Designing a minibinder for ribosomal protein bL9

The binder covers a surface near the N-terminus of large ribosomal subunit protein bL9 from Myxococcia. Loops, a strand and a helix form this patch, where positively charged side chains lie beside aromatic ones.

Target sequence, possibly a single domain: MSLVKIILSEEIHRLGVAGDLVSVKPGYARNFLLPQGKAVLATQGRVKEVEHQQRMISDKQAKEMKNLAALKTRLEAVVLEFEAQAGEEGKLFGSVTAQQLADQLAEKGQIVDRRKISLDEPIRTVGEHTVSIRMQGDMVANLKVIVSATD

Starting binder, a helical protein of 92 residues: SDEAREFEDAIYRLLPKGMEVAEASGNEELKEEFFDILRKFVTRDDLSPEEEKQLLIRLFEIIIELVEQSGDPRFDEVKRVAEELLERVKAQ

Predicted structure:
């Protein structure tokens, strides 16, 4: 069944806002949207204009995602190394906090808001740890952190 | 045919009245389901006839249920039309 293209004249719940180009079943347009003045039939020129704008928005979004992916790769290439005093079974006398991680990242040229570092509890053991950094658009970078005992 | 078009037009005249019933409802779960199914039914062109039939059946069932829950006599005619169209859809 084919659809008809219309431009909304007002906001319609779950369909769109005024000015949106949408495709709907002919019966819905004929019996509801058009008679009640909630939409008008889209002209061919308007359809082409909206489709062009949509392509430009999609291209911009793709470029932004590519830039974020590149940043994620750069962050994940960083390995943070800490030396701390440890006792029995590799348990640290102190801890490695999100602030300390942010400071070390800054020293390596990566400025990250401490609040975007997902560290529920400070690191208290030697070894390799993976810490997540929240990025724009729900993207996450996984940071490798190595904690070694001081002699 | 005139009968097929008249039936289709009756469906599309009922749907806005169903939207009114859903907007007036305190049943947020069924309200959300109604609008989700309505959007799928009116905007998609890749549904099989059987899939479209099942969406219509569910839409009409939700309308009937919401009117019954409300007890609002303003919607009694909406329920009656929904029941009639539901039976006609099921007969197809």
């Amino acid at each position: 069944m084919s659809l008809v293209k219309i431009i909304l004249s007002e906001e319609i719940h779950r369909l769109g806002v005024a000015g949106d180009l949408v495709s709907v079943k002919p019966g819905y347009a004929r019996n509801f949207l058009l008679p009640q003045g909630k939409a008008v039939l889209a002209t061919q020129g308007r359809v082409k204009e909206v489709e062009h704008q949509q392509r430009m928005i999609s291209d911009k979004q793709a470029k932004e995602m590519k830039n974020l992916a590149a940043l994620k790769t750069r962050l994940e290439a960083v390995v943070l190394e800490f030396e701390a005093q440890a006792g029995e079974e590799g348990k640290l006398f102190g801890s490695v906090t999100a602030q300390q991680l942010a400071d070390q990242l800054a020293e390596k040229g990566q400025i990250v808001d401490r609040r975007k570092i997902s560290l529920d509890e400070p690191i208290r053991t030697v070894g390799e740890h993976t810490v997540s950094i929240r990025m724009q658009g729900d993207m996450v970078a996984n940071l490798k952190v190595i904690v070694s005992a001081t002699d | 045919s005139d009968e097929a078009r008249e039936f289709e037009d009756a469906i599309y005249r009922l749907l806005p009245k169903g939207m009114e019933v859903a907007e007036a409802s305190g049943n947020e779960e069924l309200k959300e389901e109604f609008f989700d199914i309505l959007r799928k039914f009116v905007t998609r062109d890749d549904l099989s006839p059987e899939e479209e039939k099942q969406l219509l059946i569910r839409l009409f069932e939700i309308i009937i249920e919401l009117v019954e829950q409300s007890g609002d006599p303003r919607f009694d005619e909406v329920k009656r039309v929904a029941e009639e169209l539901l039976e006609r859809v099921k007969a197809q």

All structures and binding effects here are computed predictions rather than measurements. Each round makes substitutions in the baseline, the best binder so far, and is compared with it.

1. Binder Glu23, in helix 1, only grazes the target's His13. What does Glu23Met do? The design ranks better and becomes the baseline. Methionine packs against His13, probably because a flexible, nonpolar side chain fits the ring better than a carboxylate. Binder Arg5 stops packing against target Arg30.

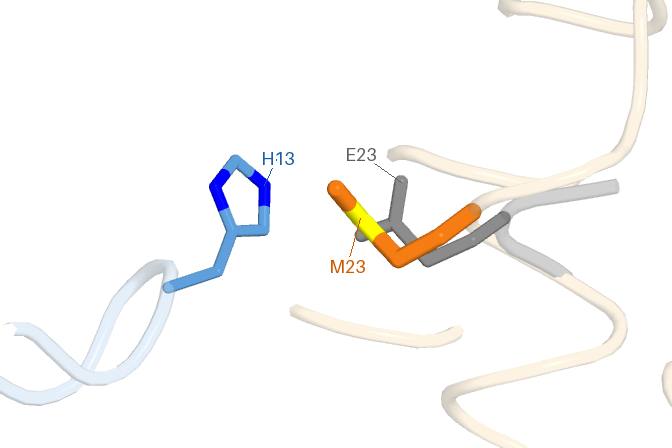
Glu23Met beside target His13, with the old side chain gray, the new one orange and the target blue. Throughout, dashed lines are the polar contacts of just the one model drawn; some don't hold up in repeat predictions, and the text doesn't count them.

2. Binder Glu8 has no steady contact, Phe41 hydrogen-bonds through its backbone to target Lys25, and Asp45 rests against target Leu3. How do Glu8His, Phe41Leu and Asp45Leu fare together? They are predicted to weaken binding greatly and are dropped. His8 finds no partner, Leu41 keeps the backbone bond, and Leu45 spreads over target Met1, Ser2 and Leu3. These contacts do not explain the loss.

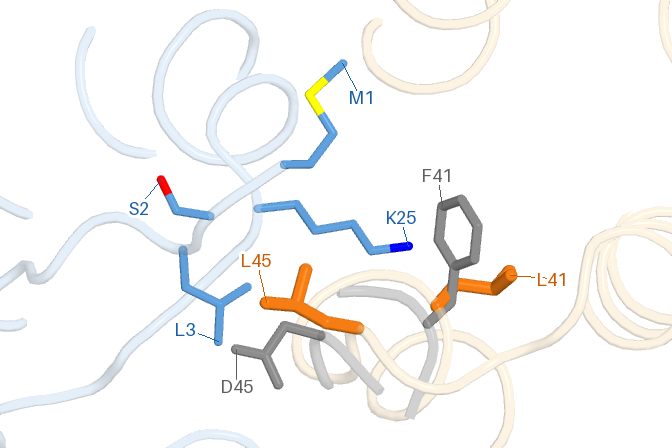
Asp45Leu and Phe41Leu with target Met1, Ser2, Leu3 and Lys25.

3. In binder helix 2, Asp36 forms a salt bridge with target Arg14, and Arg39 hydrogen-bonds to that residue's backbone; Glu8 is unpaired. What follows from Glu8Arg, Asp36Trp and Arg39Glu? The variant ranks worse, so the baseline stands. Glu39 takes over the salt bridge, Trp36 only brushes Arg14, and Arg8 stays unpaired. Losing the backbone bond, along with binder Met23's packing on target His13, may account for the decline.

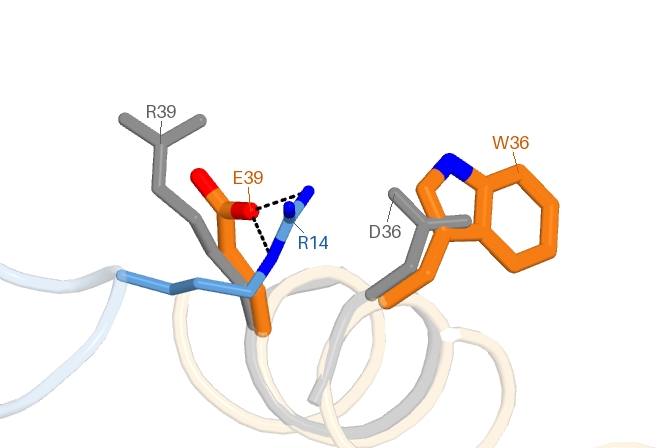
Arg39Glu and Asp36Trp around target Arg14.

4. Binder Tyr12 lies against target Lys25, Gly27, Tyr28 and Asn31. What happens with Tyr12Asn? The ranking is essentially unchanged, and the substitution is not kept. Asparagine gives up Lys25 but hydrogen-bonds to Tyr28's backbone. Binder Leu15 now packs against Tyr28, while binder Arg5 and Glu8 engage target Arg30. These gains plausibly offset the missing ring.

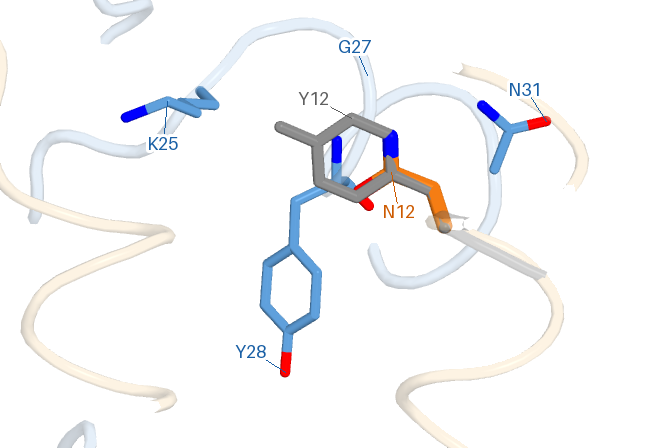
Tyr12Asn among target Lys25, Gly27, Tyr28 and Asn31.

5. Binder Arg5 has no lasting contact, Met19 packs against target Phe32, and Leu38 skims target Tyr28. What do Arg5Tyr, Met19Lys and Leu38Lys do? They rank far worse and are discarded. No reliable bound arrangement emerges. Two lysines in nonpolar positions, facing an already positive patch, are a possible cause.

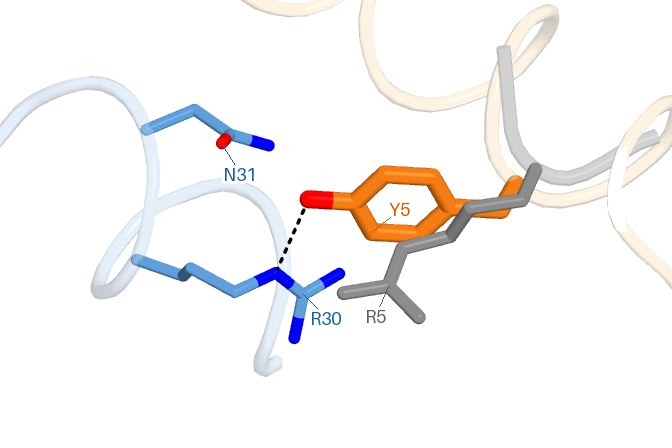
Arg5Tyr near target Arg30 and Asn31.

6. Binder Asp36 and Glu52 form salt bridges with target Arg14 and Lys25, respectively, while Arg5 is free. How does the design respond to Arg5Lys, Asp36Ala and Glu52Leu? The set is predicted to destabilize the complex severely and is rejected. Ala36 loses contact, Leu52 hardly reaches Lys25, and Lys5 only grazes target Arg30. Removing both charge pairs is the likely cost.

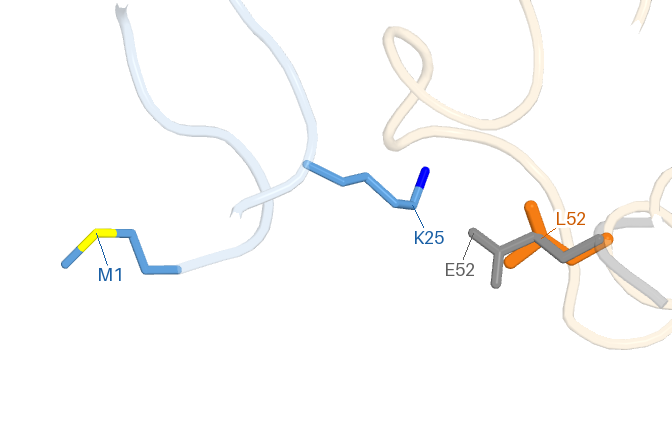
Glu52Leu with target Met1 and Lys25.

7. Binder Pro16 sits against target Phe32. What is the effect of Pro16Gly? The design ranks about level, leaving the baseline in place. Glycine scarcely meets Phe32, but other contacts may compensate: binder Met19 reaches target Tyr28, binder Glu32 hydrogen-bonds to target His13, and binder Arg5 packs against target Arg30.

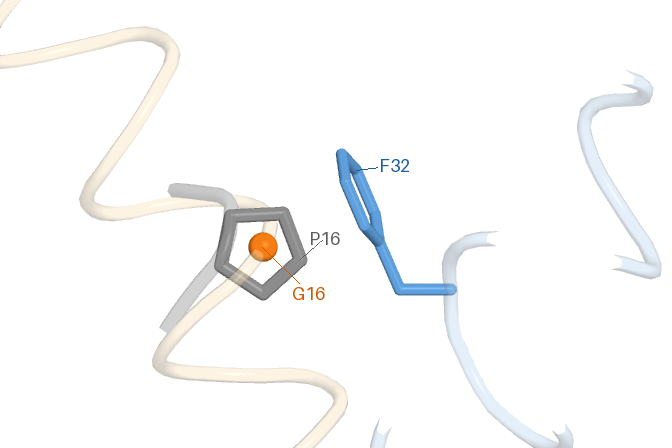
Pro16Gly next to target Phe32.

8. Binder Arg13 brushes target Asn31, Asp45 packs against target Leu3, and Glu52 pairs with target Lys25. Where do Arg13Gln, Asp45Asn and Glu52Asp leave the design? Predicted binding is much the same, and none is retained. Gln13 packs against and hydrogen-bonds to Asn31, while Asn45 and Asp52 preserve the old contacts. Binder Arg39 loses its bond to target Arg14, perhaps cancelling the gain.

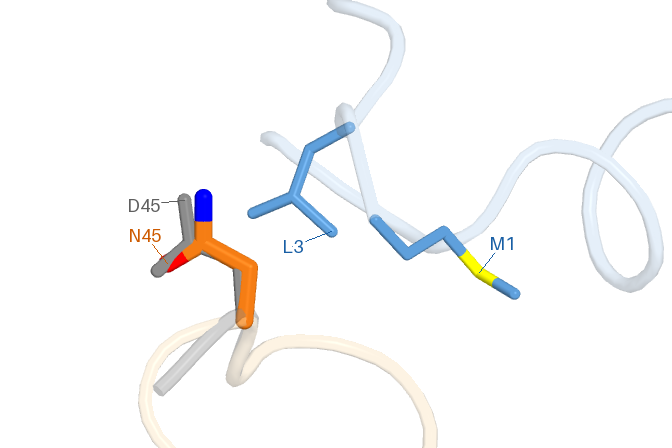
Asp45Asn beside target Met1 and Leu3.

9. Binder Arg5 and Glu8 lack stable partners, and Thr43 lightly touches target Leu3, Leu15, Ser23 and Val24. What comes of Arg5His, Glu8Trp and Thr43Trp? The variant is far inferior by the score and is set aside. Its placement on the target is too uncertain to assign contacts. Tryptophan may be too bulky for the space at binder position 43, though it is not tested alone.

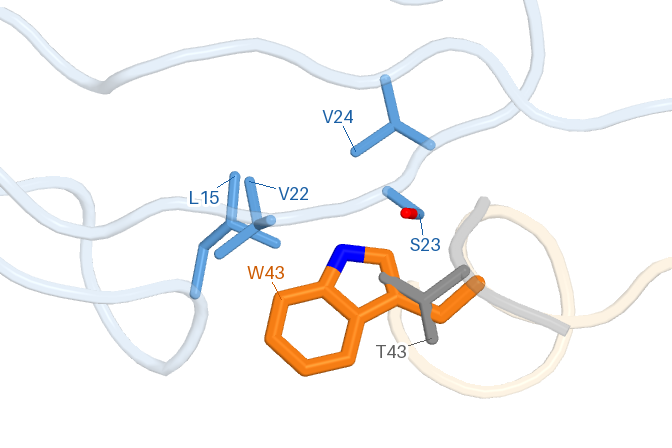
Thr43Trp near target Leu15, Val22, Ser23 and Val24.

10. Binder Lys40, in helix 2, makes no steady contact with the target. Does Lys40Ile matter? The ranking hardly moves, and the baseline stays. Isoleucine also finds no partner, which probably explains the indifference, although binder Arg39 loses its bond to the backbone of target Arg14.

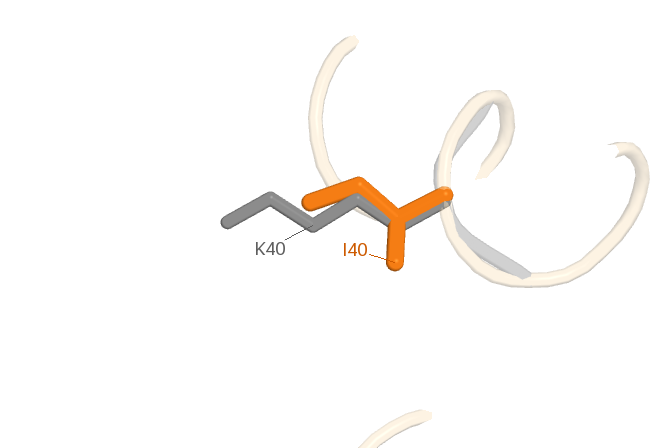
Lys40Ile, with no target residue close enough to be drawn.

11. Binder Glu8 is unpaired, Tyr12 covers target Lys25, Gly27, Tyr28 and Asn31, and Phe41 bonds to Lys25 through its backbone. How do Glu8Asp, Tyr12Asn and Phe41Tyr perform? They are predicted to strengthen binding, and all enter the baseline. Asp8 forms a salt bridge with target Arg30. Asn12 again bonds to Tyr28's backbone, and binder Leu15 and Arg5 pack against Tyr28 and Arg30, respectively. Tyr41 keeps its backbone bond and adds packing against Lys25, perhaps replacing what Tyr12 supplied. Since Tyr12Asn alone is neutral, the gain seems to need one or both companions.

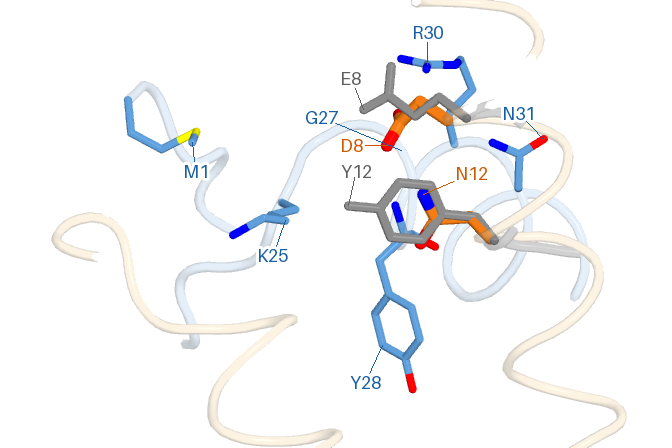
Tyr12Asn and Glu8Asp with target Lys25, Gly27, Tyr28, Arg30 and Asn31.

12. Binder Asp8 pairs with target Arg30, Met19 touches target Phe32, and Phe35 lies against target His13 and Arg14. What do Asp8Asn, Met19Phe and Phe35Tyr bring? They are expected to hurt badly and are not adopted. Phe19 adds target Ile12 to its contacts and Tyr35 keeps the old packing, but Arg30 loses its salt bridges to both binder positions 8 and 9. Extra packing apparently cannot replace that charge pairing.

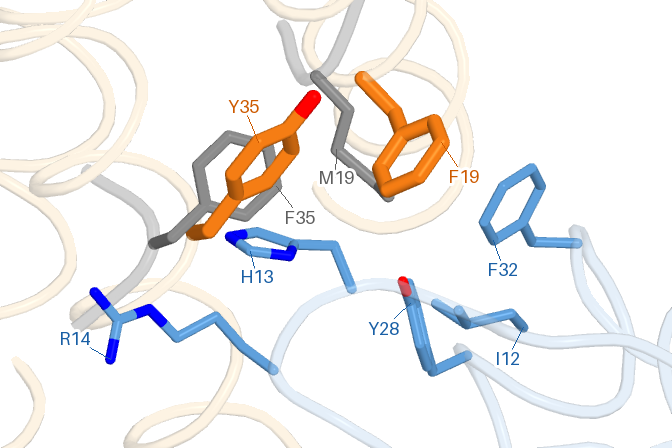
Met19Phe and Phe35Tyr with target Ile12, His13, Arg14, Tyr28 and Phe32.

13. Binder Asp9 pairs with target Arg30 and hydrogen-bonds to target Asn31, Pro16 meets target Phe32, and Glu32 grazes target Arg14. How do Asp9Phe, Pro16Phe and Glu32Asp compare? The design ranks much worse, and the baseline holds. Phe16 still meets Phe32 and Asp32 gains a salt bridge to Arg14, but Phe9 merely packs against Asn31, and binder Asn12 loses target Tyr28. Disruption of this polar network is a likely cause.

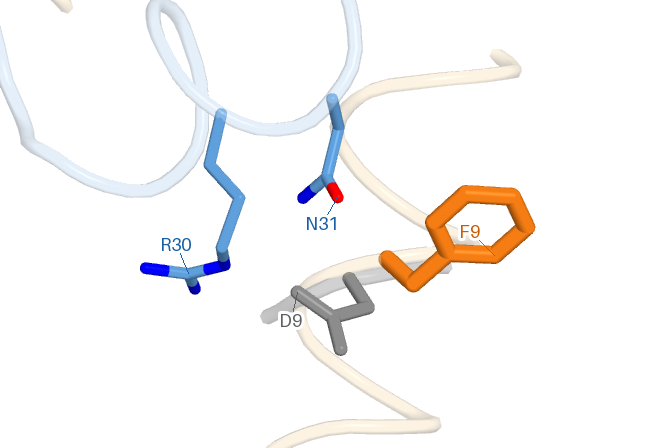
Asp9Phe beside target Arg30 and Asn31.

14. Binder Pro16 contacts target Phe32, Glu32 just reaches target Arg14, and Phe35 rests on target His13 and Arg14. What about Pro16Lys, Glu32Asp and Phe35His? A large predicted weakening of binding rules them out. Lys16 and His35 keep the old contacts, and Asp32 pairs with Arg14. However, binder Asn12 and Leu15 stop packing against target Tyr28, and binder Arg13 against target Asn31, suggesting that helix 1 sits less snugly.

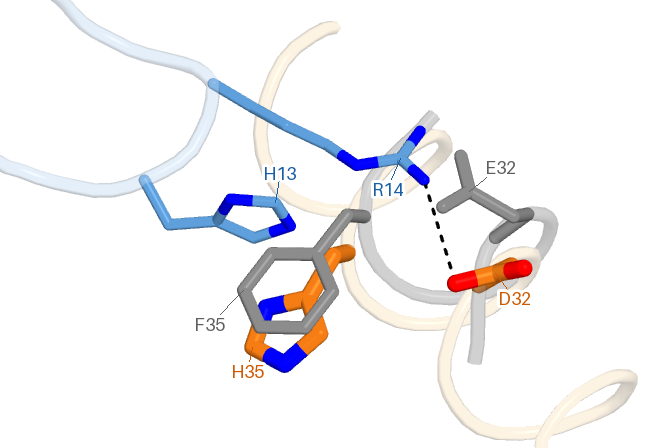
Phe35His and Glu32Asp near target His13 and Arg14.

15. Binder Asp36 pairs with target Arg14, and Leu38 skims target Tyr28. Binder Val42 packs against target Val24 and Tyr28 and shares a backbone hydrogen bond with target Lys25. What results from Asp36Glu, Leu38Phe and Val42Leu? The set ranks far worse and is dropped. Phe38 packs against Tyr28, but Glu36 loses the salt bridge and Leu42 loses Val24. Binder Met19 and Arg44 also release target Phe32 and Lys25, respectively. The larger side chains may push the surfaces apart.

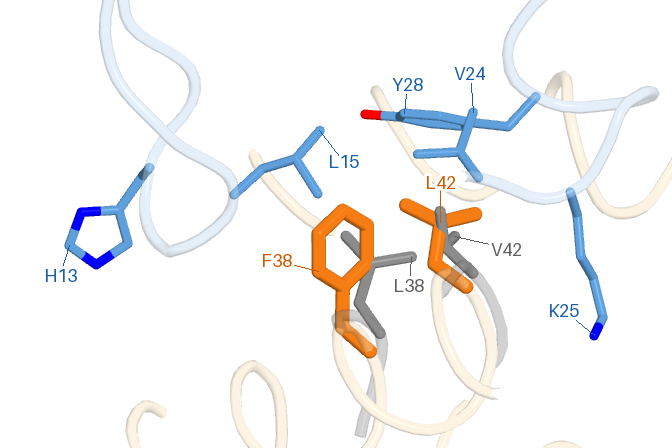
Val42Leu and Leu38Phe with target His13, Leu15, Val24, Lys25 and Tyr28.

16. Binder Asn12 bonds to the backbone of target Tyr28, Phe35 covers target His13 and Arg14, and Val42 meets target Val24, Lys25 and Tyr28. How do Asn12His, Phe35Tyr and Val42Ile fare? They rank about even with the baseline, which remains. His12 trades the hydrogen bond for packing against Lys25, Tyr35 keeps its contacts, and Ile42 loses Val24. Binder Leu15, Met23 and Arg44 also lose contacts, so the contacts alone do not explain the tie.

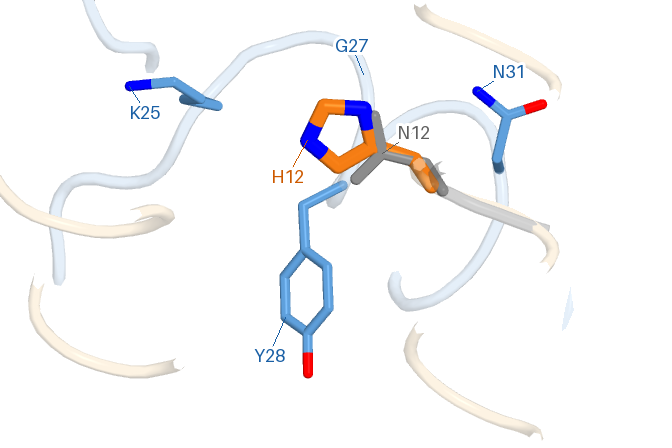
Asn12His among target Lys25, Gly27, Tyr28 and Asn31.

The best design overall comes from round 11 and carries Glu8Asp, Tyr12Asn, Glu23Met and Phe41Tyr. It ranks better than the start, and its interface is predicted with confidence.

Final binder: SDEAREFDDAINRLLPKGMEVAMASGNEELKEEFFDILRKYVTRDDLSPEEEKQLLIRLFEIIIELVEQSGDPRFDEVKRVAEELLERVKAQ

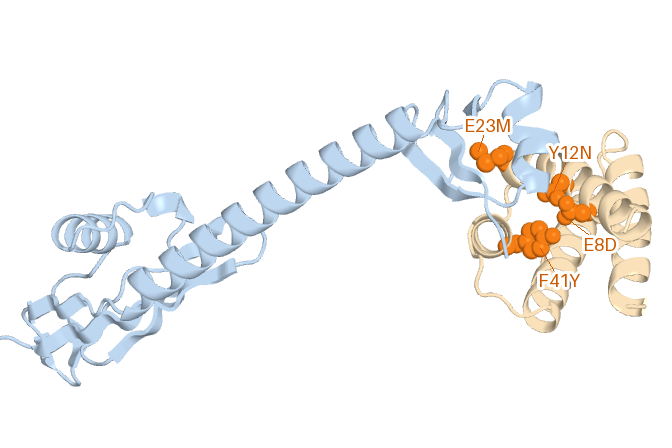
The final complex, with the target pale blue, the binder pale orange and side chains that differ from the start as orange spheres.

The predictions favor a binder that meets this target's positive charges with acids: Asp8 and Asp9 for target Arg30, Asp36 for target Arg14, and Glu52 or Asp52 for target Lys25. Backbone hydrogen bonds from binder positions 41, 42 and 44 also hold Lys25.

Between these charges, the predictions favor moderately sized nonpolar side chains: binder Met23 on target His13, Met19 on target Phe32, and Leu15 and Val42 on target Tyr28. Binder position 35 accepts phenylalanine or tyrosine against target His13 and Arg14. Asparagine at binder position 12 is favored in company with Asp8 and Tyr41, while position 40 tolerates lysine or isoleucine.

The predictions argue against removing those acids, putting lysine at binder positions 16, 19 or 38, or adding much bulk at 16, 19, 38 or 43. Each warning rests on combined substitutions, so individual blame remains uncertain.